# Editing a minibinder against a DinB-like protein

A tryptophan sits on a helix of the target, a DinB-like domain-containing protein from Chloroflexota, amid a hydrophobic surface bordered by arginines. A 66-residue minibinder is modelled against this site. All structures and binding outcomes here are computational predictions, not assay results.

Target sequence: MNKAELGRELDETHRRFIDLVESIPESDYSLPSDNPAWTVGDILFHITLGPRALALEVWMTIYAAGLYNLLMRHFPSRFFNSVNAWFGSGRSARVNRQSLLKVYGEAHAVIKSRLKRTREEDLAKTAVYPLDYVSDLKGEVSIERLFRYVTGHFEEHERALRRDSLV

Starting binder: SKRERVEKMIRLLNRMYRAAKRGDADTVAAAFFEFAYLFGSTSIEDFDDFVERQGGNLDEYFRRLD

Predicted starting complex, target first:
């Protein structure tokens, strides 16, 4: 995908998140998800973290690739999973519809700004992700693929929300 | 201030670099968490501009500080 196509995909995923949050009554946020450690509300909040985390990963690949590869080589996926869990540790707000939409809207602006500041030729730049990483981001991962994983991350967690429905 | 945030972000990256080279996982994790928080909560246009003035890649900059 080029930058224009990536930008449209990011915008569509933002709309899909809005539709998802609006489709779920707040009374359902305490229900279990398909993930035994997380409620529906936990999944919705976790989705909001994706765009910011991926913006940072893109930034590291462009501007600090040597440091980023050093961190991933010497501190395997267990470390990155622990650090990713810390991304949300500063949050204090209650999970509700209004706060989810606000937080995702801000995160969307961050990843869109990162895309705007990324050159077309940078989309082919890669970082090496641990092969035992828990996401689809394994091995040699391009910046283009990092931007696309905003949608992939959303879709993975969207699927986990439907356990207690008639689906 | 904006300048103070940029300077702190650079110090955190340098701290990560040095800690990673000596294998200090706890320092790396703490510095990375703090950097990621500032990165996510701050407009980074001035930080990008600083990095571009360094040649667009901080790896050489960190190497010179060794």
């Amino acid at each position: 995908m080029n930058k224009a196509e990536l930008g449209r995909e990011l915008d569509e995923t933002h709309r899909r998140f809005i539709d998802l949050v609006e489709s779920i009554p707040e009374s359902d946020y305490s229900l279990p998800s398909d993930n035994p450690a997380w409620t529906v509300g936990d999944i919705l909040f976790h989705i909001t973290l994706g765009p910011r985390a991926l913006a940072l990963e893109v930034w590291m690949t462009i501007y600090a690739a040597g440091l980023y590869n050093l961190l991933m080589r010497h501190f395997p996926s267990r470390f990155f999973n622990s650090v990713n869990a810390w991304f949300g540790s500063g949050r204090s707000a209650r999970v509700n519809r209004q706060s989810l939409l606000k937080v995702y809207g801000e995160a969307h602006a961050v990843i869109k700004s990162r895309l705007k500041r990324t050159r077309e030729e940078d989309l082919a730049k890669t970082a090496v992700y641990p092969l035992d990483y828990v996401s689809d981001l394994k091995g040699e991962v391009s910046i283009e693929r990092l931007f696309r994983y905003v949608t992939g991350h959303f879709e993975e967690h969207e699927r986990a929300l439907r356990r207690d429905s008639l689906v | 201030s904006k300048r103070e945030r940029v300077e702190k972000m650079i110090r955190l990256l340098n701290r990560m670099y040095r800690a990673a080279k000596r294998g200090d996982a706890d320092t790396v994790a703490a510095a990375f968490f703090e950097f990621a928080y500032l990165f996510g909560s701050t407009s980074i246009e001035d930080f990008d501009d600083f990095v571009e003035r360094q040649g667009g890649n901080l790896d050489e900059y960190f190497r010179r500080l060794d």

The tryptophan, target Trp59, initially meets binder Leu13, Phe35, Phe39, Phe47 and Asp48. Each mutant makes one edit to the baseline, the best design so far, and is compared with it.

## Mutant 1: V6F

Is V6F good or bad for predicted binding? Good, and it joins the baseline. Neither side chain at this helix 1 position steadily touches the target. Nearby, binder Leu13, Met16 and Tyr17 gain packing on target Met60, Leu71 and Leu70 respectively, while some other contacts lapse. The larger ring may act indirectly, by adjusting how the helix sits.

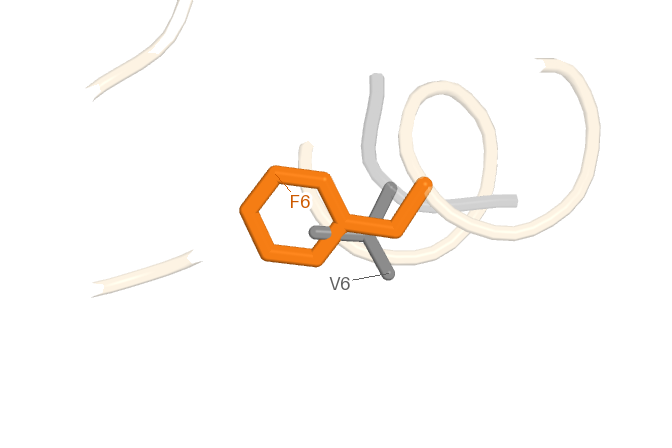
V6F, with the old side chain gray and the new one orange; target residues, blue in other close-ups, are too distant to appear. These views use one predicted model apiece and draw its polar contacts as dashes; only those that persist from model to model count as bonds in the text.

## Mutant 2: F35N

Is the F35N mutant predicted to be a stronger binder than the baseline, or a weaker one? A far weaker one. In helix 2, binder Phe35 rests against target Leu56 and Trp59; with asparagine, the binder cannot be placed reliably. A small polar amide is probably a poor cover for this hydrophobic patch.

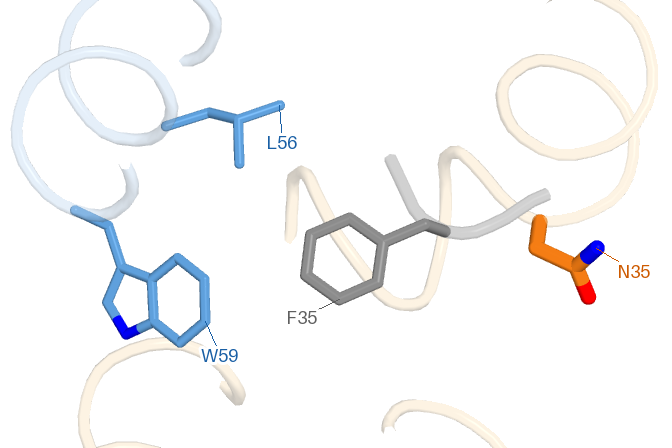
F35N, laid onto the earlier design's pose, beside target Leu56 and Trp59.

## Mutant 3: F33M

With F33M, would the modelled binder hold the target more firmly? No, about as firmly as before. Binder Phe33, in helix 2, lies against target Val83 and Phe87. Methionine meets target Trp86 instead, and binder Met16 loses target Leu71. One hydrophobic arrangement appears to substitute for another.

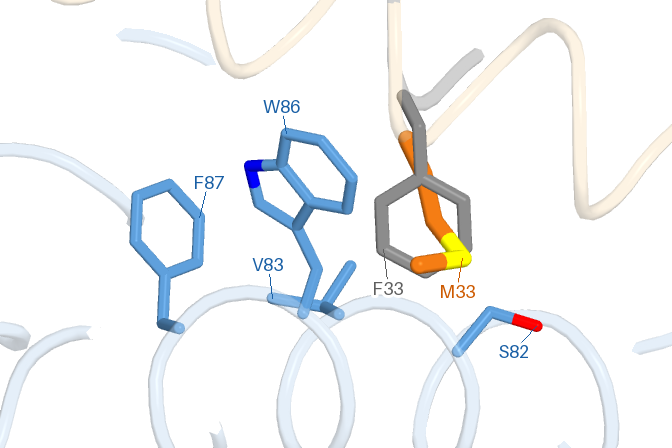
F33M with target Ser82, Val83, Trp86 and Phe87.

## Mutant 4: Q54K

How does Q54K rate for predicted affinity: positive, negative or null? Positive, most likely, so the baseline now carries V6F and Q54K. Neither residue at this helix 3 position keeps a target contact. Elsewhere, binder Phe32 gains target Val83 and binder Tyr37 gains target Trp86, while binder Met16 and Phe33 lose some packing. These exchanges do not clearly explain the gain.

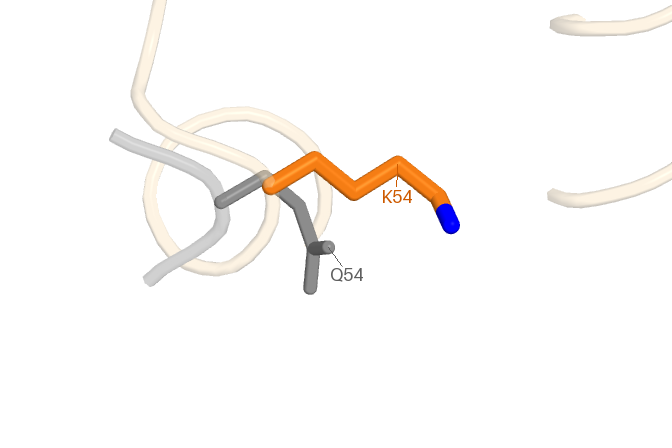
Q54K, with no target residue near enough to draw.

## Mutant 5: G40D

Does G40D reduce predicted binding? No, binding holds, and the baseline stands. Binder Gly40, in helix 2, hydrogen-bonds through its backbone to target Arg52. Aspartate forms a salt bridge with that arginine and touches target Trp86, but binder Ile44 and Glu45 lose contacts, possibly cancelling the benefit.

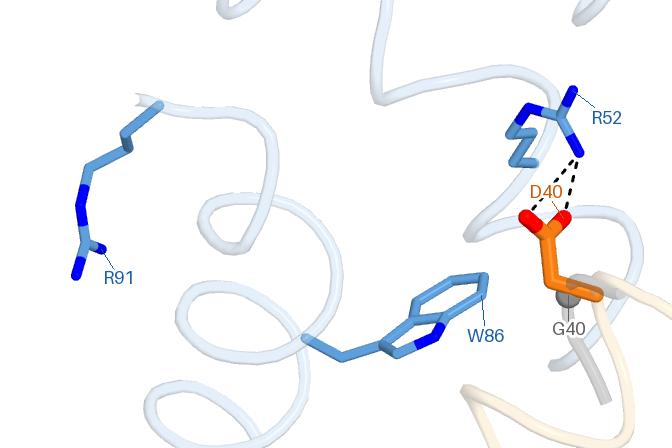
G40D with target Arg52, Trp86 and Arg91.

## Mutant 6: E52F

Is E52F good or bad for computed binding? Very bad. Binder Glu52, in helix 3, lies against target Tyr63 and hydrogen-bonds to it. Phenylalanine keeps no steady contact, and binder Ile44 loses target Arg114. The missing hydrogen bond is a plausible cause, and no ring stacking replaces it.

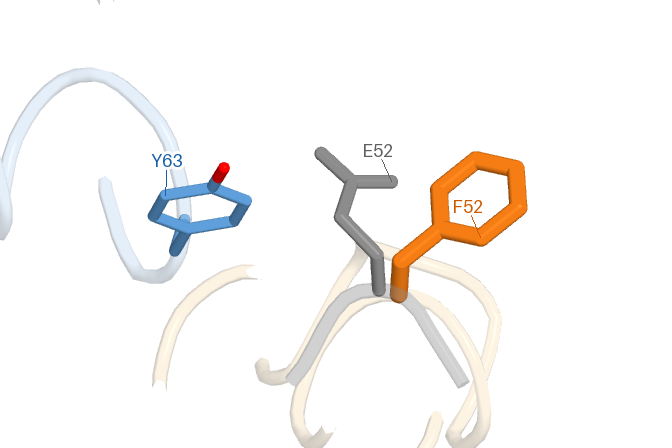
E52F with target Tyr63.

## Mutant 7: D59P

Does D59P make a stronger or a weaker predicted binder? Neither; it binds equivalently. Binder Asp59, in helix 4, hydrogen-bonds to the backbone of target Ala65, Gly66 and Leu67. Proline gives this up, and binder Leu58 loses contacts too. New packing by binder Tyr17, Phe35 and Ile44 may compensate.

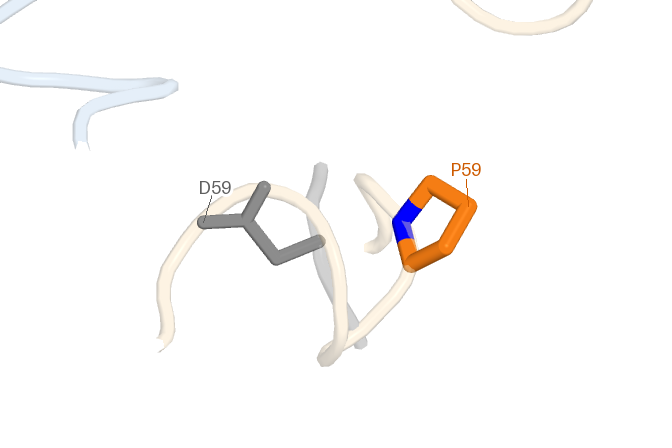
D59P, with the old binder laid onto the new pose and no target residue close enough to draw.

## Mutant 8: Y37F

Would Y37F give the modelled binder a firmer hold? No, about the same hold. Either ring at this helix 2 position leans on target Trp86, suggesting that the tyrosine hydroxyl adds little.

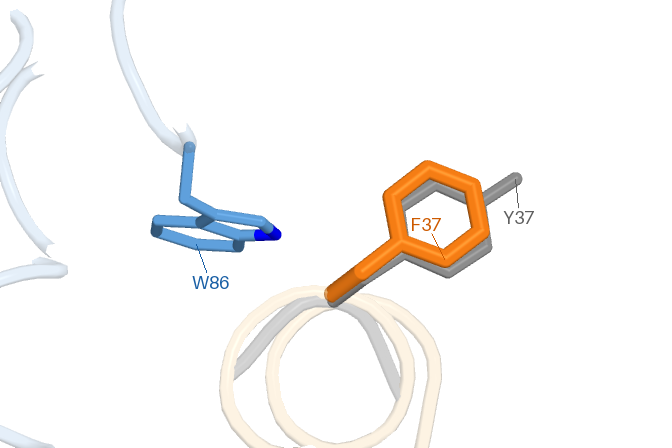
Y37F with target Trp86.

## Mutant 9: E45D

Is E45D positive, negative or null for expected affinity? Null, most likely. Binder Glu45, in helix 3, hydrogen-bonds to target Ser113 and rests against target Arg117. The shorter aspartate forms a salt bridge with that arginine instead, apparently an even trade.

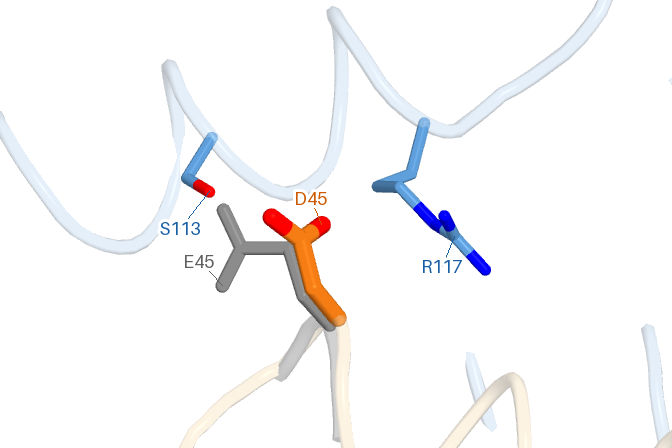
E45D with target Ser113 and Arg117.

## Mutant 10: F33Q

Does F33Q weaken predicted binding? No, it holds. In the present baseline, binder Phe33 contacts target Trp86, and glutamine does likewise. This contact seems not to require an aromatic ring from the binder.

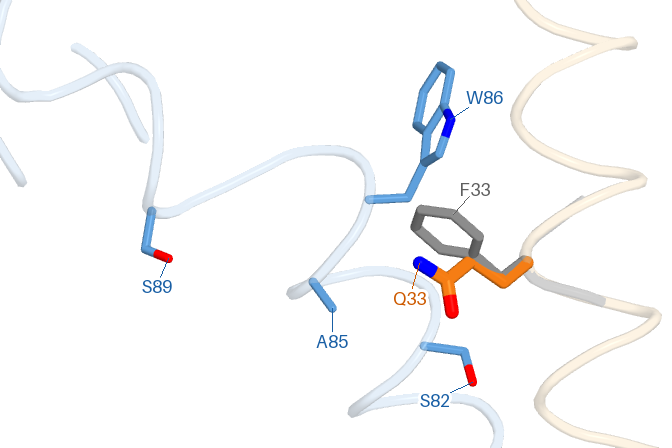
F33Q with target Ser82, Ala85, Trp86 and Ser89.

## Mutant 11: F33Y

Is F33Y good or bad for modelled binding? Neither. With an added hydroxyl, the binder's ring shifts its packing from target Trp86 to Phe87. Alongside methionine and glutamine, this points to a permissive position.

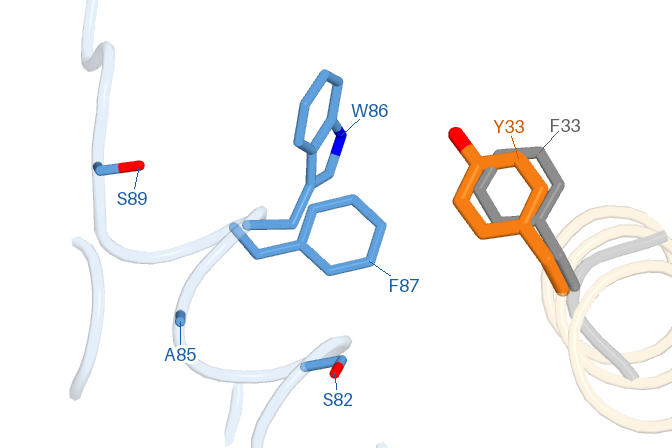
F33Y with target Ser82, Ala85, Trp86, Phe87 and Ser89.

## Mutant 12: I44P

Is the I44P mutant expected to bind more strongly or more weakly than the baseline? Neither; they are comparable. Binder Ile44, in helix 3, sits against target Val110 and Arg114. Proline only grazes target Arg114 and Arg117, and binder Glu45 loses its bond to target Ser113. Those contacts seem dispensable, and proline is often tolerated near the start of a helix.

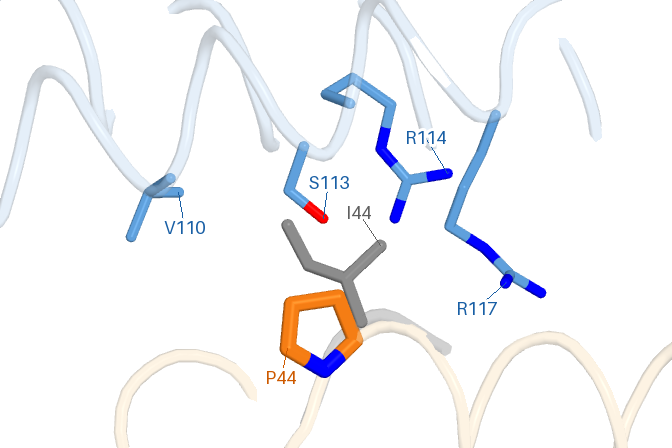
I44P with target Val110, Ser113, Arg114 and Arg117.

## Mutant 13: E45Q

Would E45Q tighten the predicted grip on the target? No, it stays much the same. Glutamine drops the charge of binder Glu45 and its hydrogen bond to target Ser113, but still lies against target Arg117. Neither lost feature appears essential.

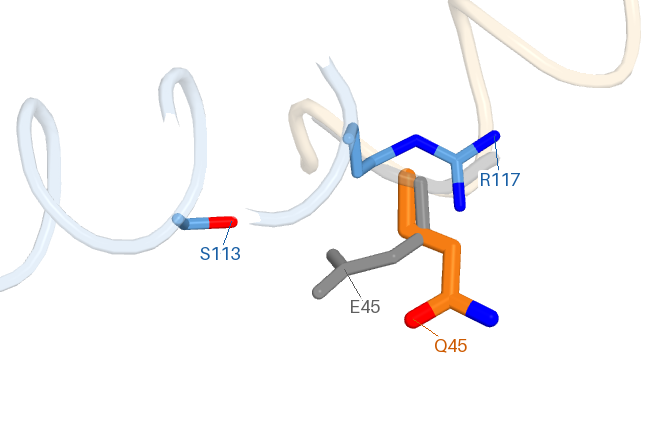
E45Q with target Ser113 and Arg117.

## Mutant 14: F35L

How does F35L rate for computed affinity: positive, negative or null? Negative, most likely. Binder Phe35 contacts target Trp59, whereas leucine meets target Leu56. Other contacts rearrange, with binder Phe32 trading target Val83 for Ala53. Leucine costs less than asparagine does, suggesting that hydrophobicity helps but the larger aromatic ring suits the tryptophan better.

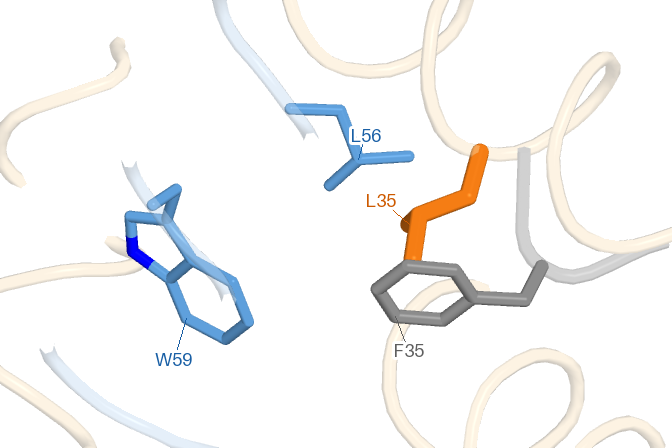
F35L with target Leu56 and Trp59.

## Mutant 15: Y17M

Does Y17M reduce modelled binding? No, binding holds. Binder Tyr17, in helix 1, only brushes target Leu67 and Leu70. Flexible methionine settles against the first of these, a chemically suitable contact that seems too minor to matter.

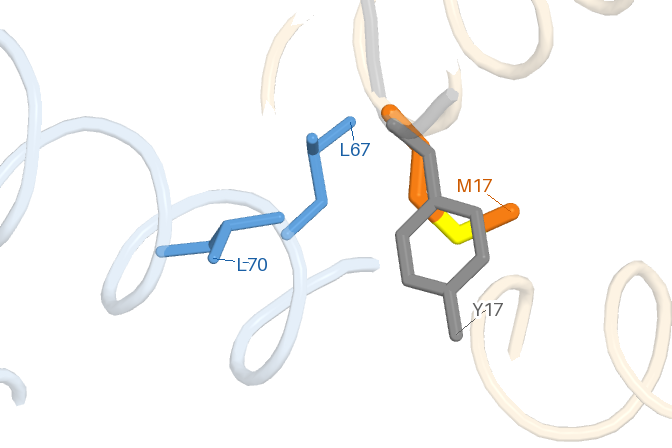
Y17M with target Leu67 and Leu70.

## Mutant 16: A20T

Is A20T good or bad for predicted binding? Neither good nor bad. Binder Ala20, in helix 1, nestles against target Leu70 and Phe75. The larger threonine also reaches target Leu71 and His74, but binder Phe32 and Tyr37 lose packing on target Val83 and Trp86 respectively, perhaps offsetting the gain.

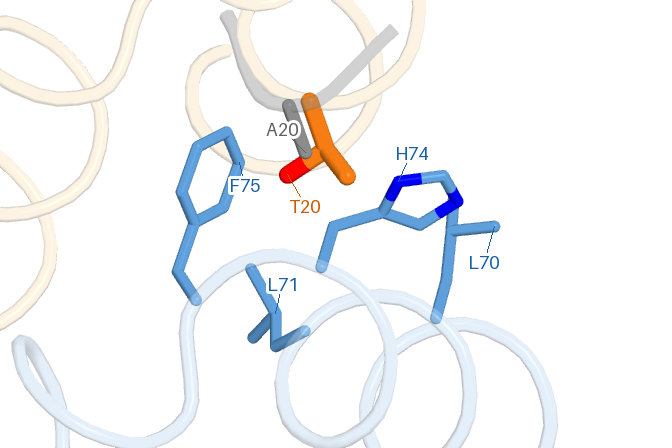
A20T with target Leu70, Leu71, His74 and Phe75.

## Mutant 17: K21L

Is the K21L mutant computed to be a stronger binder or a weaker one? Neither; it matches the baseline. In helix 1, both lysine and leucine merely skim target Leu70, so the added hydrophobicity probably finds little surface to bury.

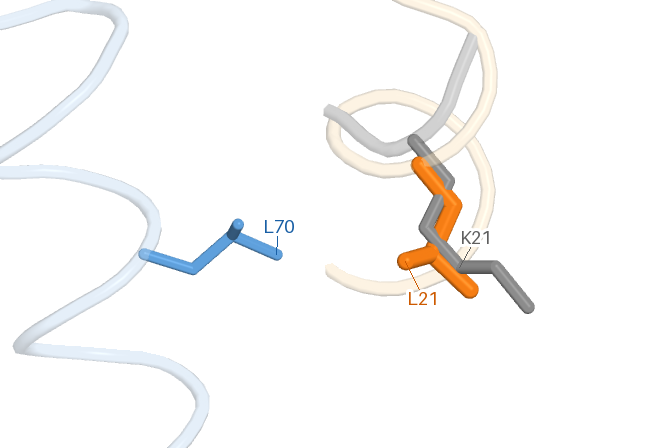
K21L with target Leu70.

## Mutant 18: F62L

With F62L, would the binder be expected to hold on more firmly? No, about as firmly. Both side chains at this helix 4 position make only glancing contact with target Leu67. Binder Tyr17 and Phe35 gain packing on target Leu67 and Leu56 respectively, without evident benefit.

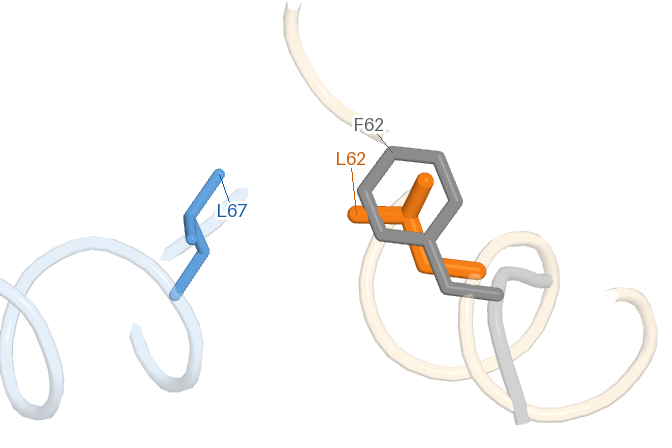
F62L with target Leu67.

## What this target wants

The best design carries V6F and Q54K, and is predicted to bind far better than the start, with a confidently modelled interface.

Final binder: SKRERFEKMIRLLNRMYRAAKRGDADTVAAAFFEFAYLFGSTSIEDFDDFVERKGGNLDEYFRRLD

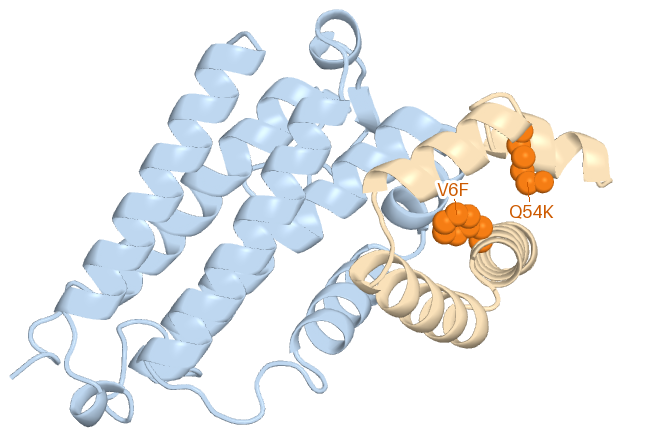
The final complex, with the target pale blue, the binder pale orange and the side chains changed by V6F and Q54K as orange spheres.

The predictions favor phenylalanine at binder position 35, against target Trp59, and glutamate at binder position 52, hydrogen-bonded to target Tyr63. They also favor binder Phe6 and Lys54, although neither steadily touches the target, so positions outside the interface deserve attention.

Binder Leu13, Phe32, Phe39 and Phe47 supply further hydrophobic packing. Binder Asp48 hydrogen-bonds to target Trp59 and pairs with target Arg114 and Arg117, while binder Asp26 and Asp49 pair with target Arg78 and Arg117 respectively. No mutant tests these positions, so their value is inferred from the structure alone.

Binder positions 17, 20, 21, 33, 37, 40, 44, 45, 59 and 62 accept the edits tried without predicted improvement, even when new contacts form. The edits the predictions warn against are a smaller or polar replacement for binder Phe35 and a nonpolar ring in place of binder Glu52.